# Substitutions in a nanobody against a putative nickel-responsive regulator

The site on this putative nickel-responsive regulator from Lentisphaerota posed a mixed chemical problem. Its largely helical surface placed leucine, isoleucine and alanine among acidic, basic and amide side chains, and burying such polar groups costs energy unless they find new partners. All structures and binding effects described here were computed, not measured.

Target: MSNLVRVSLSLEHKLLDDLSSLVAGHGYENRSEYIRDLIRSQMTKQRWQSGGEVVGTLTLIYNHHQRGLTERLVEIQHDCQEQILASTHVHLSHQICAEMIMLRGQGAGIQKLANALQQLKGVYHAELAICSPGDEFLGA

Starting nanobody: QVQLVESGGGLVQAEGSLRLSCLVSGDFIDDSFMGWYRQAPGKQREFVARILVDDYTRYADSVRGRFTISKDNSKKTLYLQMGSLQPEDTAVYYCRLLSRDDYWGQGTQVTVSS

The two are predicted to dock like this:
């Protein structure tokens, strides 16, 4: 039974060029393969946002000397103690720290935590990498 | 510009209940921690409760089990349901929004008589 359906897309020239650059830059042989993986990635994100429990890693890059920031980060991490599995703190430079926090919890909540941390003054970057706890790989 | 306006304070007898509200006006950020703090006369302001979302909620030990914090993003309102109130809960209660900047309300008085 065929599982593939052909579709046609209308794209502006610039957007098509961008797509071609992404396909080449990620090592895909064709656009269809790349688009399928994009859709799967977005559906995975949508699924964890729909309320499943997930495991994720939140990486923070921030100015250690920003007034009040360290205190706020401590308050927030204390608020999510039940979701924290592990954390690691690294000094990248005299003023810049990285903190990597492994979390488990509802996916929508973890995304909200990442957003809340990203907006704080002095936080340069908050990157969230999410995966399912493993049940979808074991037969779900 | 974000402004926080508390309401719902007042005089209540011991073991009574009150519900505080904090209306957020101006730019509201759904993905921000919000909380309640209180200050009794002659004392420092102390933490009462904070919430981002249901699983990310924390209470001070002194109010755990008696107070419930909640947020209604559609109404841009933070709530504190206070039960089993005691005279020691008498204070001015402040709403806080922790976003890019730290915002505070002007406070609402809660007085618990014995």
């Amino acid at each position: 039974m065929s599982n593939l359906v052909r579709v046609s897309l209308s794209l502006e020239h610039k957007l098509l060029d961008d797509l071609s650059s992404l396909v080449a830059g990620h090592g895909y042989e064709n656009r269809s393969e790349y688009i399928r993986d994009l859709i799967r990635s977005q559906m995975t994100k949508q699924r964890w946002q729909s309320g499943g429990e997930v495991v994720g890693t939140l990486t923070l890059i921030y100015n250690h000397h920003q007034r009040g920031l360290t205190e706020r980060l401590v308050e927030i991490q204390h608020d999510c103690q039940e979701q924290i599995l592990a954390s690691t703190h690294v000094h990248l430079s005299h003023q810049i720290c990285a903190e990597m926090i492994m979390l488990r919890g509802q996916g929508a909540g973890i995304q909200k935590l990442a957003n809340a941390l990203q907006q704080l003054k002095g936080v340069y970057h908050a990157e969230l990498a999410i995966c399912s706890p493993g049940d979808e790989f074991l037969g779900a | 510009q974000v402004q926080l306006v508390e309401s719902g304070g007042g005089l209540v007898q011991a073991e009574g209940s009150l519900r505080l509200s904090c209306l957020v006006s101006g730019d509201f950020i759904d993905d921000s921690f919000m909380g309640w703090y209180r200050q009794a006369p002659g004392k420092q302001r102390e933490f009462v409760a904070r919430i981002l979302v249901d699983d990310y909620t924390r209470y001070a030990d002194s109010v755990r089990g008696r107070f419930t914090i909640s947020k209604d993003n559609s109404k841009k309102t933070l709530y504190l349901q206070m039960g089993s109130l005691q005279p020691e809960d008498t204070a001015v209660y402040y709403c806080r929004l922790l976003s890019r900047d730290d915002y505070w309300g002007q406070g609402t008085q809660v007085t618990v008589s014995s």

Numbering runs sequentially along each chain, not by an antibody scheme. Each design was made from the parent, the best design up to that point.

## Leu98 to Val, Arg100 to Glu

In the nanobody's CDR3, Leu98 lay against target Arg72, Ile76 and Leu120, and Arg100 against target Lys121. The predicted effect of substituting both was to weaken binding greatly. No reliable pose emerged. The shorter valine may have lost nonpolar contact, but the two effects could not be separated.

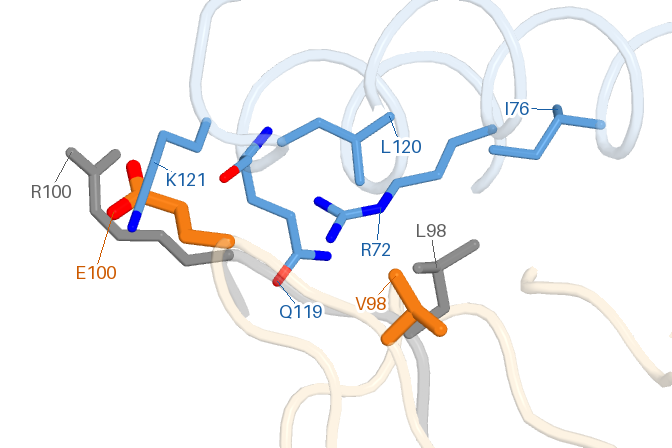
Leu98 to Val and Arg100 to Glu overlaid on the parent's pose, with old side chains gray, new ones orange, and target residues including Arg72, Ile76 and Lys121 blue. Here and below, any dashes link polar atoms that lie close in one sampled model; some don't hold up in repeat predictions, and the text doesn't count them.

## Ser99 to Ala, Asp102 to Gly

In CDR3, Ser99 only grazed target Gln119 and Leu120, as Asp102 did target Arg72. The variant's modelled interaction lost much strength against the parent. Its placement was uncertain; glycine may have made the loop too flexible.

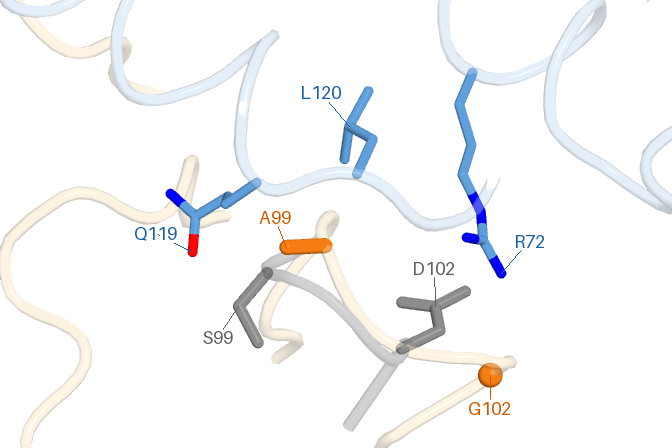
Ser99 to Ala and Asp102 to Gly overlaid on the parent's pose, near target Arg72, Gln119 and Leu120.

## Asp55 to Val, Arg100 to Ile

Asp55 in CDR2 made a backbone hydrogen bond to target Gln83, while Arg100 touched target Lys121. After these substitutions, the binder was predicted to hold on more loosely than the parent. Val55 met target Gly109, and Ile100 bonded backbone to backbone with Lys121. Binder Asp31, however, lost its salt bridge to target Lys112 and its hydrogen bond to Asn115, which perhaps outweighed added nonpolar packing.

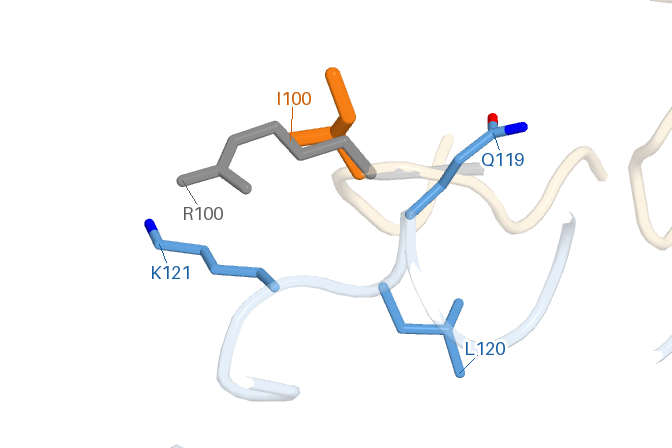
Arg100 to Ile beside target Gln119, Leu120 and Lys121.

## Thr57 to Ile

Thr57 in CDR2 had no lasting contact with the target. After its substitution, the predicted affinity was higher. Ile57 made no steady contact either, but binder Ser99 gained a hydrogen bond to target Gln119, and binder Asp102 a salt bridge to target Arg72. The benefit was presumably indirect, perhaps through a steadier CDR2. This design became the parent.

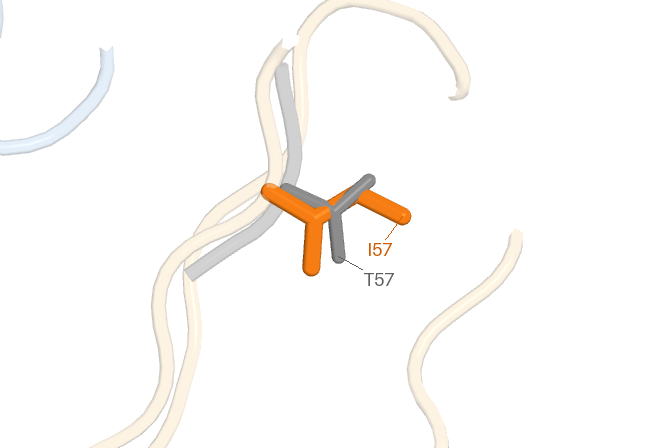
Thr57 to Ile, with no target residue near enough to draw.

## Arg58 to Asn, Arg100 to Ile

Arg58 in CDR2 rested on target His78 and Asp79, and Arg100 had packing and a backbone hydrogen bond with target Lys121. The pair gave a much worse predicted binder. No dependable pose was found, though removing a positive charge beside Asp79 was a plausible cost.

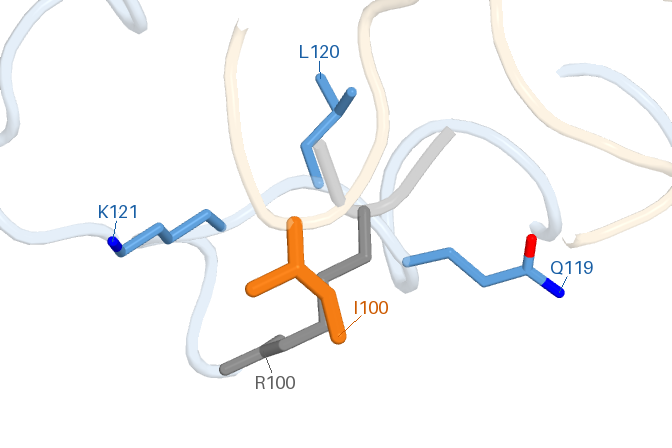
Arg100 to Ile near target Gln119, Leu120 and Lys121.

## Asp31 to Leu, Leu98 to Tyr

Asp31 in CDR1 formed a salt bridge with target Lys112 and hydrogen bonds with Asn115 and Gln119. Binder Leu98 touched target Arg72, Ile76 and Leu120. What these substitutions did to computed binding was weaken it sharply. The complex could not be placed with confidence. Leucine cannot replace a carboxylate's polar bonds, and tyrosine may have been too bulky, so either could have been responsible.

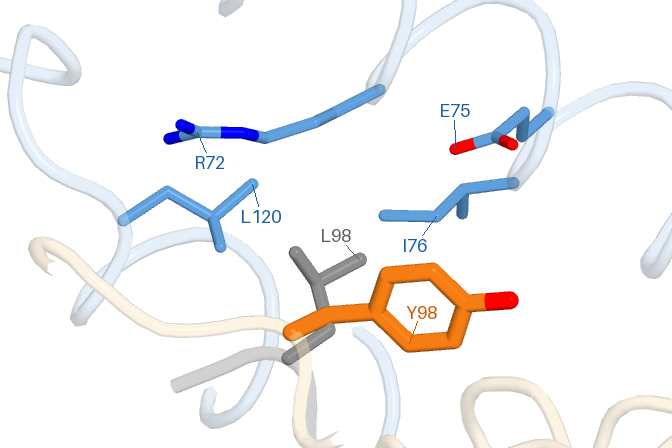
Leu98 to Tyr overlaid on the parent's pose, among target Arg72, Glu75, Ile76 and Leu120.

## Asp55 to Gly, Arg58 to Tyr

Binder Asp55 had its backbone bond to target Gln83, and Arg58 lay along target His78 and Asp79. This variant's predicted interaction lost considerable strength against the parent. Without a trustworthy pose, the missing arginine and a looser CDR2 both remained possible causes.

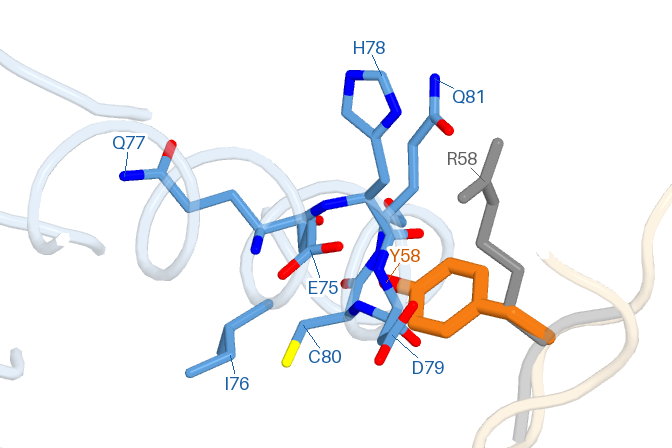
Arg58 to Tyr overlaid on the parent's pose, beside target Glu75 through Gln81.

## Arg58 to Ser

Binder Arg58, which contacted target His78 and Asp79, was substituted alone. Afterward, the binder was expected to hold on far more loosely than the parent. Ser58 hydrogen-bonded to Asp79 but no longer reached His78, and binder Ile29 and Ser32 lost contact with target Gln119. A short, neutral side chain apparently could not replace arginine's reach and charge.

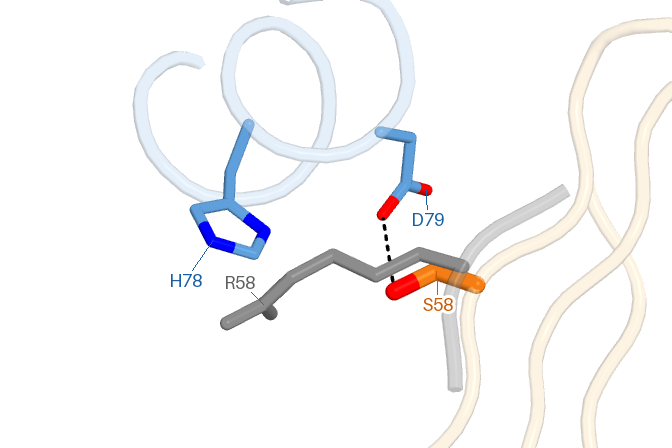
Arg58 to Ser beside target His78 and Asp79.

## Arg50 to Lys, Ser99 to His

Arg50 in CDR2 formed salt bridges with target Glu75 and Asp79, and Ser99 hydrogen-bonded to target Gln119. After both substitutions, computed affinity was much lower. Lys50 and His99 kept those bonds, and new polar contacts appeared elsewhere. However, binder Ile29 and Ser32 lost target Gln119, and binder Phe33 lost target Asp79, suggesting that CDR1 sat less well.

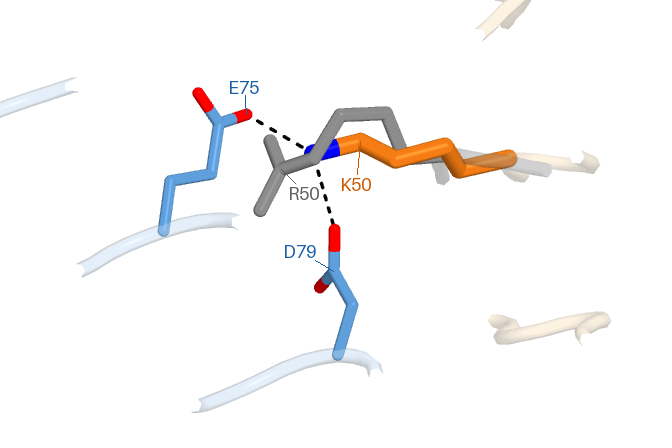
Arg50 to Lys beside target Glu75 and Asp79.

## Asp55 to Gln, Ser99 to Ala

Binder Asp55 bonded through its backbone to target Gln83, while Ser99 bonded to target Gln119. Together, the substitutions made a better predicted binder. Gln55 lay against target Gln106 and hydrogen-bonded to its backbone, whereas Ala99 only brushed the surface. Glutamine's longer reach and hydrogen-donating amide may have helped, although neither change was tested alone. Both were carried forward.

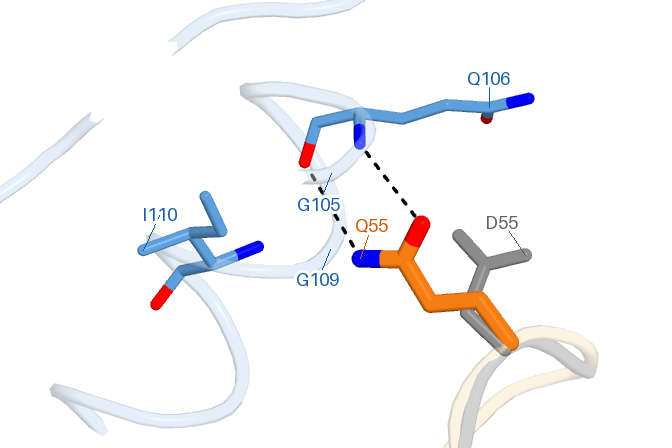
Asp55 to Gln near target Gly105, Gln106, Gly109 and Ile110.

## Gln55 to Glu, Tyr56 to Phe

In CDR2, Gln55 engaged target Gln106, and Tyr56 nestled against target Cys80, Gln83, Gly109 and Leu113. The predicted effect was to leave binding about as it was. Glu55 retained the Gln106 contacts and added a backbone bond to Gln83. Phe56 kept the ring's packing, suggesting that the hydroxyl was dispensable. The parent was retained.

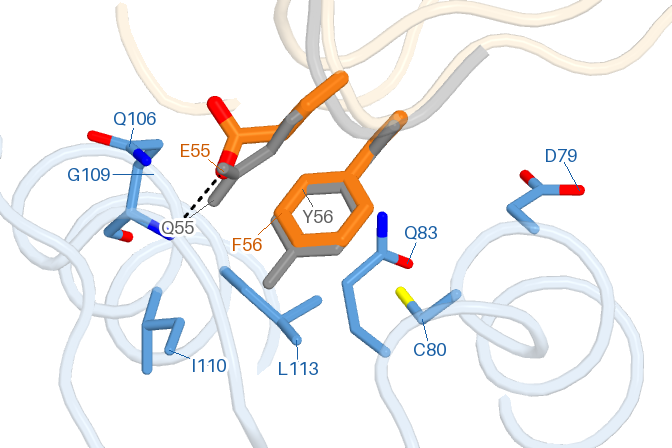
Gln55 to Glu and Tyr56 to Phe near target Cys80, Gln83, Gln106 and Leu113.

## Tyr56 to Val, Leu98 to Val

Binder Tyr56 covered the patch around target Cys80 and Leu113, while Leu98 now only skimmed target Arg72, Glu75, Gln119 and Leu120. With both valines, the modelled binder held on far more loosely than the parent. No convincing pose resulted. Losing the ring may have left that patch uncovered, although Val98 had also appeared in an earlier design that fared poorly.

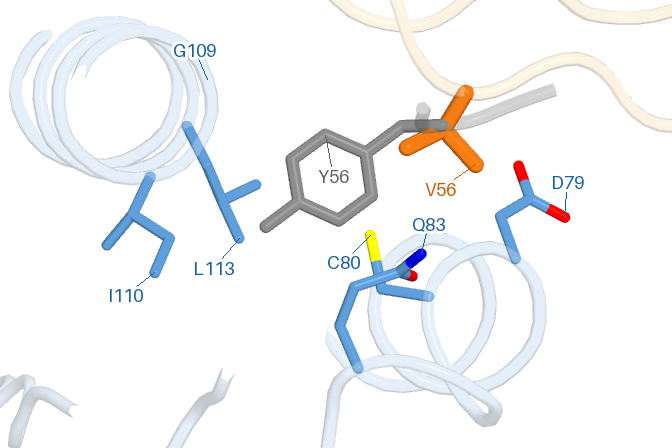
Tyr56 to Val overlaid on the parent's pose, near target Cys80, Gln83, Gly109 and Leu113.

## Arg58 to Lys, Asp102 to Arg

In this parent, Arg58 hydrogen-bonded to target His78 and formed a salt bridge with Asp79, while Asp102 scarcely reached target Arg72. After the substitutions, expected affinity was far lower. The pose was unresolved. Lysine may not have reproduced arginine's bonding geometry, and Arg102 may have repelled Arg72.

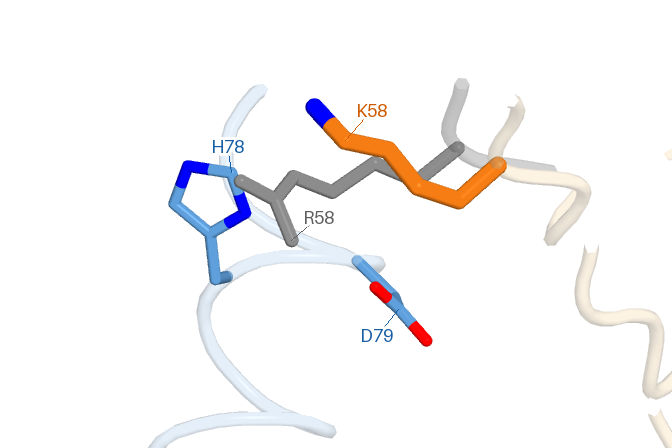
Arg58 to Lys beside target His78 and Asp79.

## Arg50 to Lys

Binder Arg50 paired with target Glu75 and Asp79 and also hydrogen-bonded to the Glu75 backbone. Lysine alone made a worse predicted binder. The salt bridges survived, but the backbone bond did not, and CDR1 lost contacts with target Lys112, Gln119 and Asp79. As in the earlier Lys50 design, charge alone seemed insufficient without arginine's broad guanidinium group.

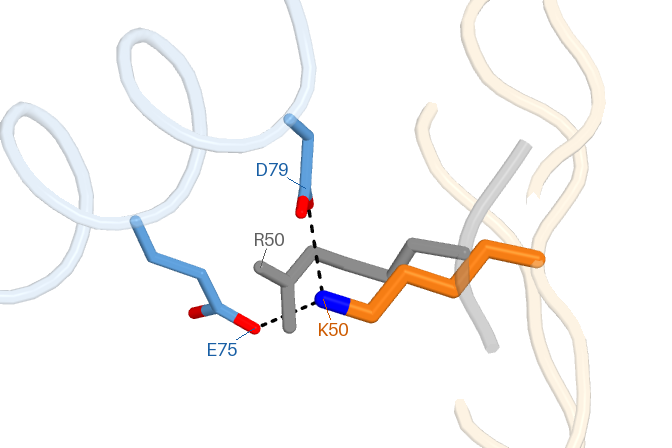
Arg50 to Lys near target Glu75 and Asp79.

## Ile29 to Ser, Tyr56 to Phe

Ile29 in CDR1 leaned on target Gln119, and Tyr56 on target Cys80, Gln83, Gly109 and Leu113. What the pair did to predicted binding was strengthen it. Ser29 hardly reached Gln119, Phe56 preserved the ring contacts, and binder Gln55 gained a backbone bond to Gln83. These contacts did not clearly explain the gain or assign it to either substitution. Both were kept.

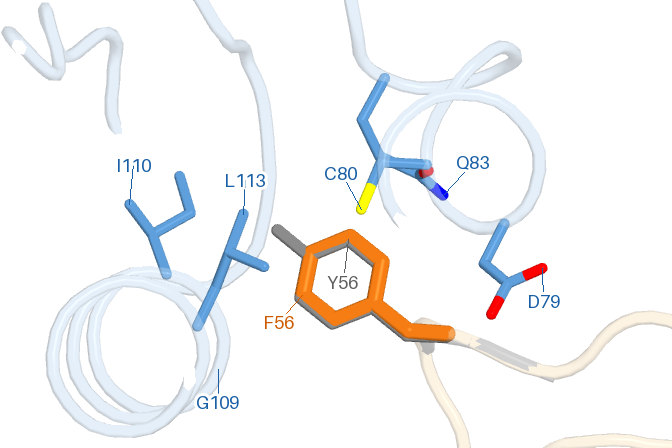
Tyr56 to Phe among target Cys80, Gln83, Gly109 and Leu113.

## What the predictions favored

The best design combined Ile29 to Ser, Asp55 to Gln, Tyr56 to Phe, Thr57 to Ile and Ser99 to Ala. It had a confidently modelled interface and was predicted to bind far better than the starting nanobody.

Final nanobody: QVQLVESGGGLVQAEGSLRLSCLVSGDFSDDSFMGWYRQAPGKQREFVARILVDQFIRYADSVRGRFTISKDNSKKTLYLQMGSLQPEDTAVYYCRLLARDDYWGQGTQVTVSS

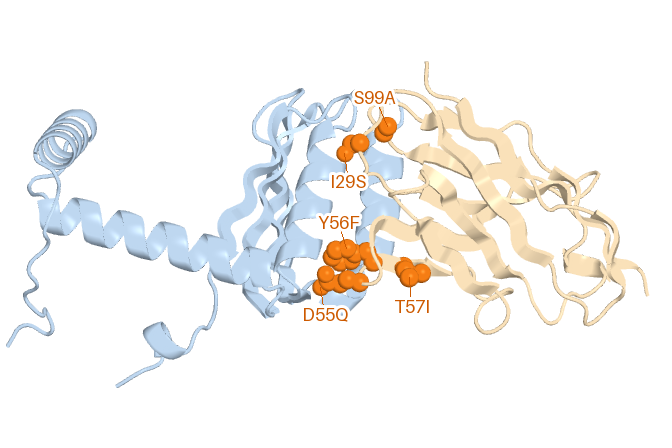
The final complex, with the target pale blue, the binder pale orange and the substituted side chains as orange spheres.

The favored interface had a nonpolar center, where binder Phe33, Leu52 and an aromatic ring at 56 gathered around target Leu113. Around it, arginines at 50, 58 and 96 faced the target's acidic Glu75 and Asp79, while aspartates at 31 and 102 met target Lys112 and Arg72. The predictions also favored isoleucine at 57 and, alongside Ala99, a glutamine at 55 that reached target Gln106.

The clearest substitutions to avoid were lysine at 50 and serine at 58. Designs that replaced Asp31, Leu98, Arg100 or Asp102, or removed the ring at 56, also fared worse, though these changes were only tried in pairs.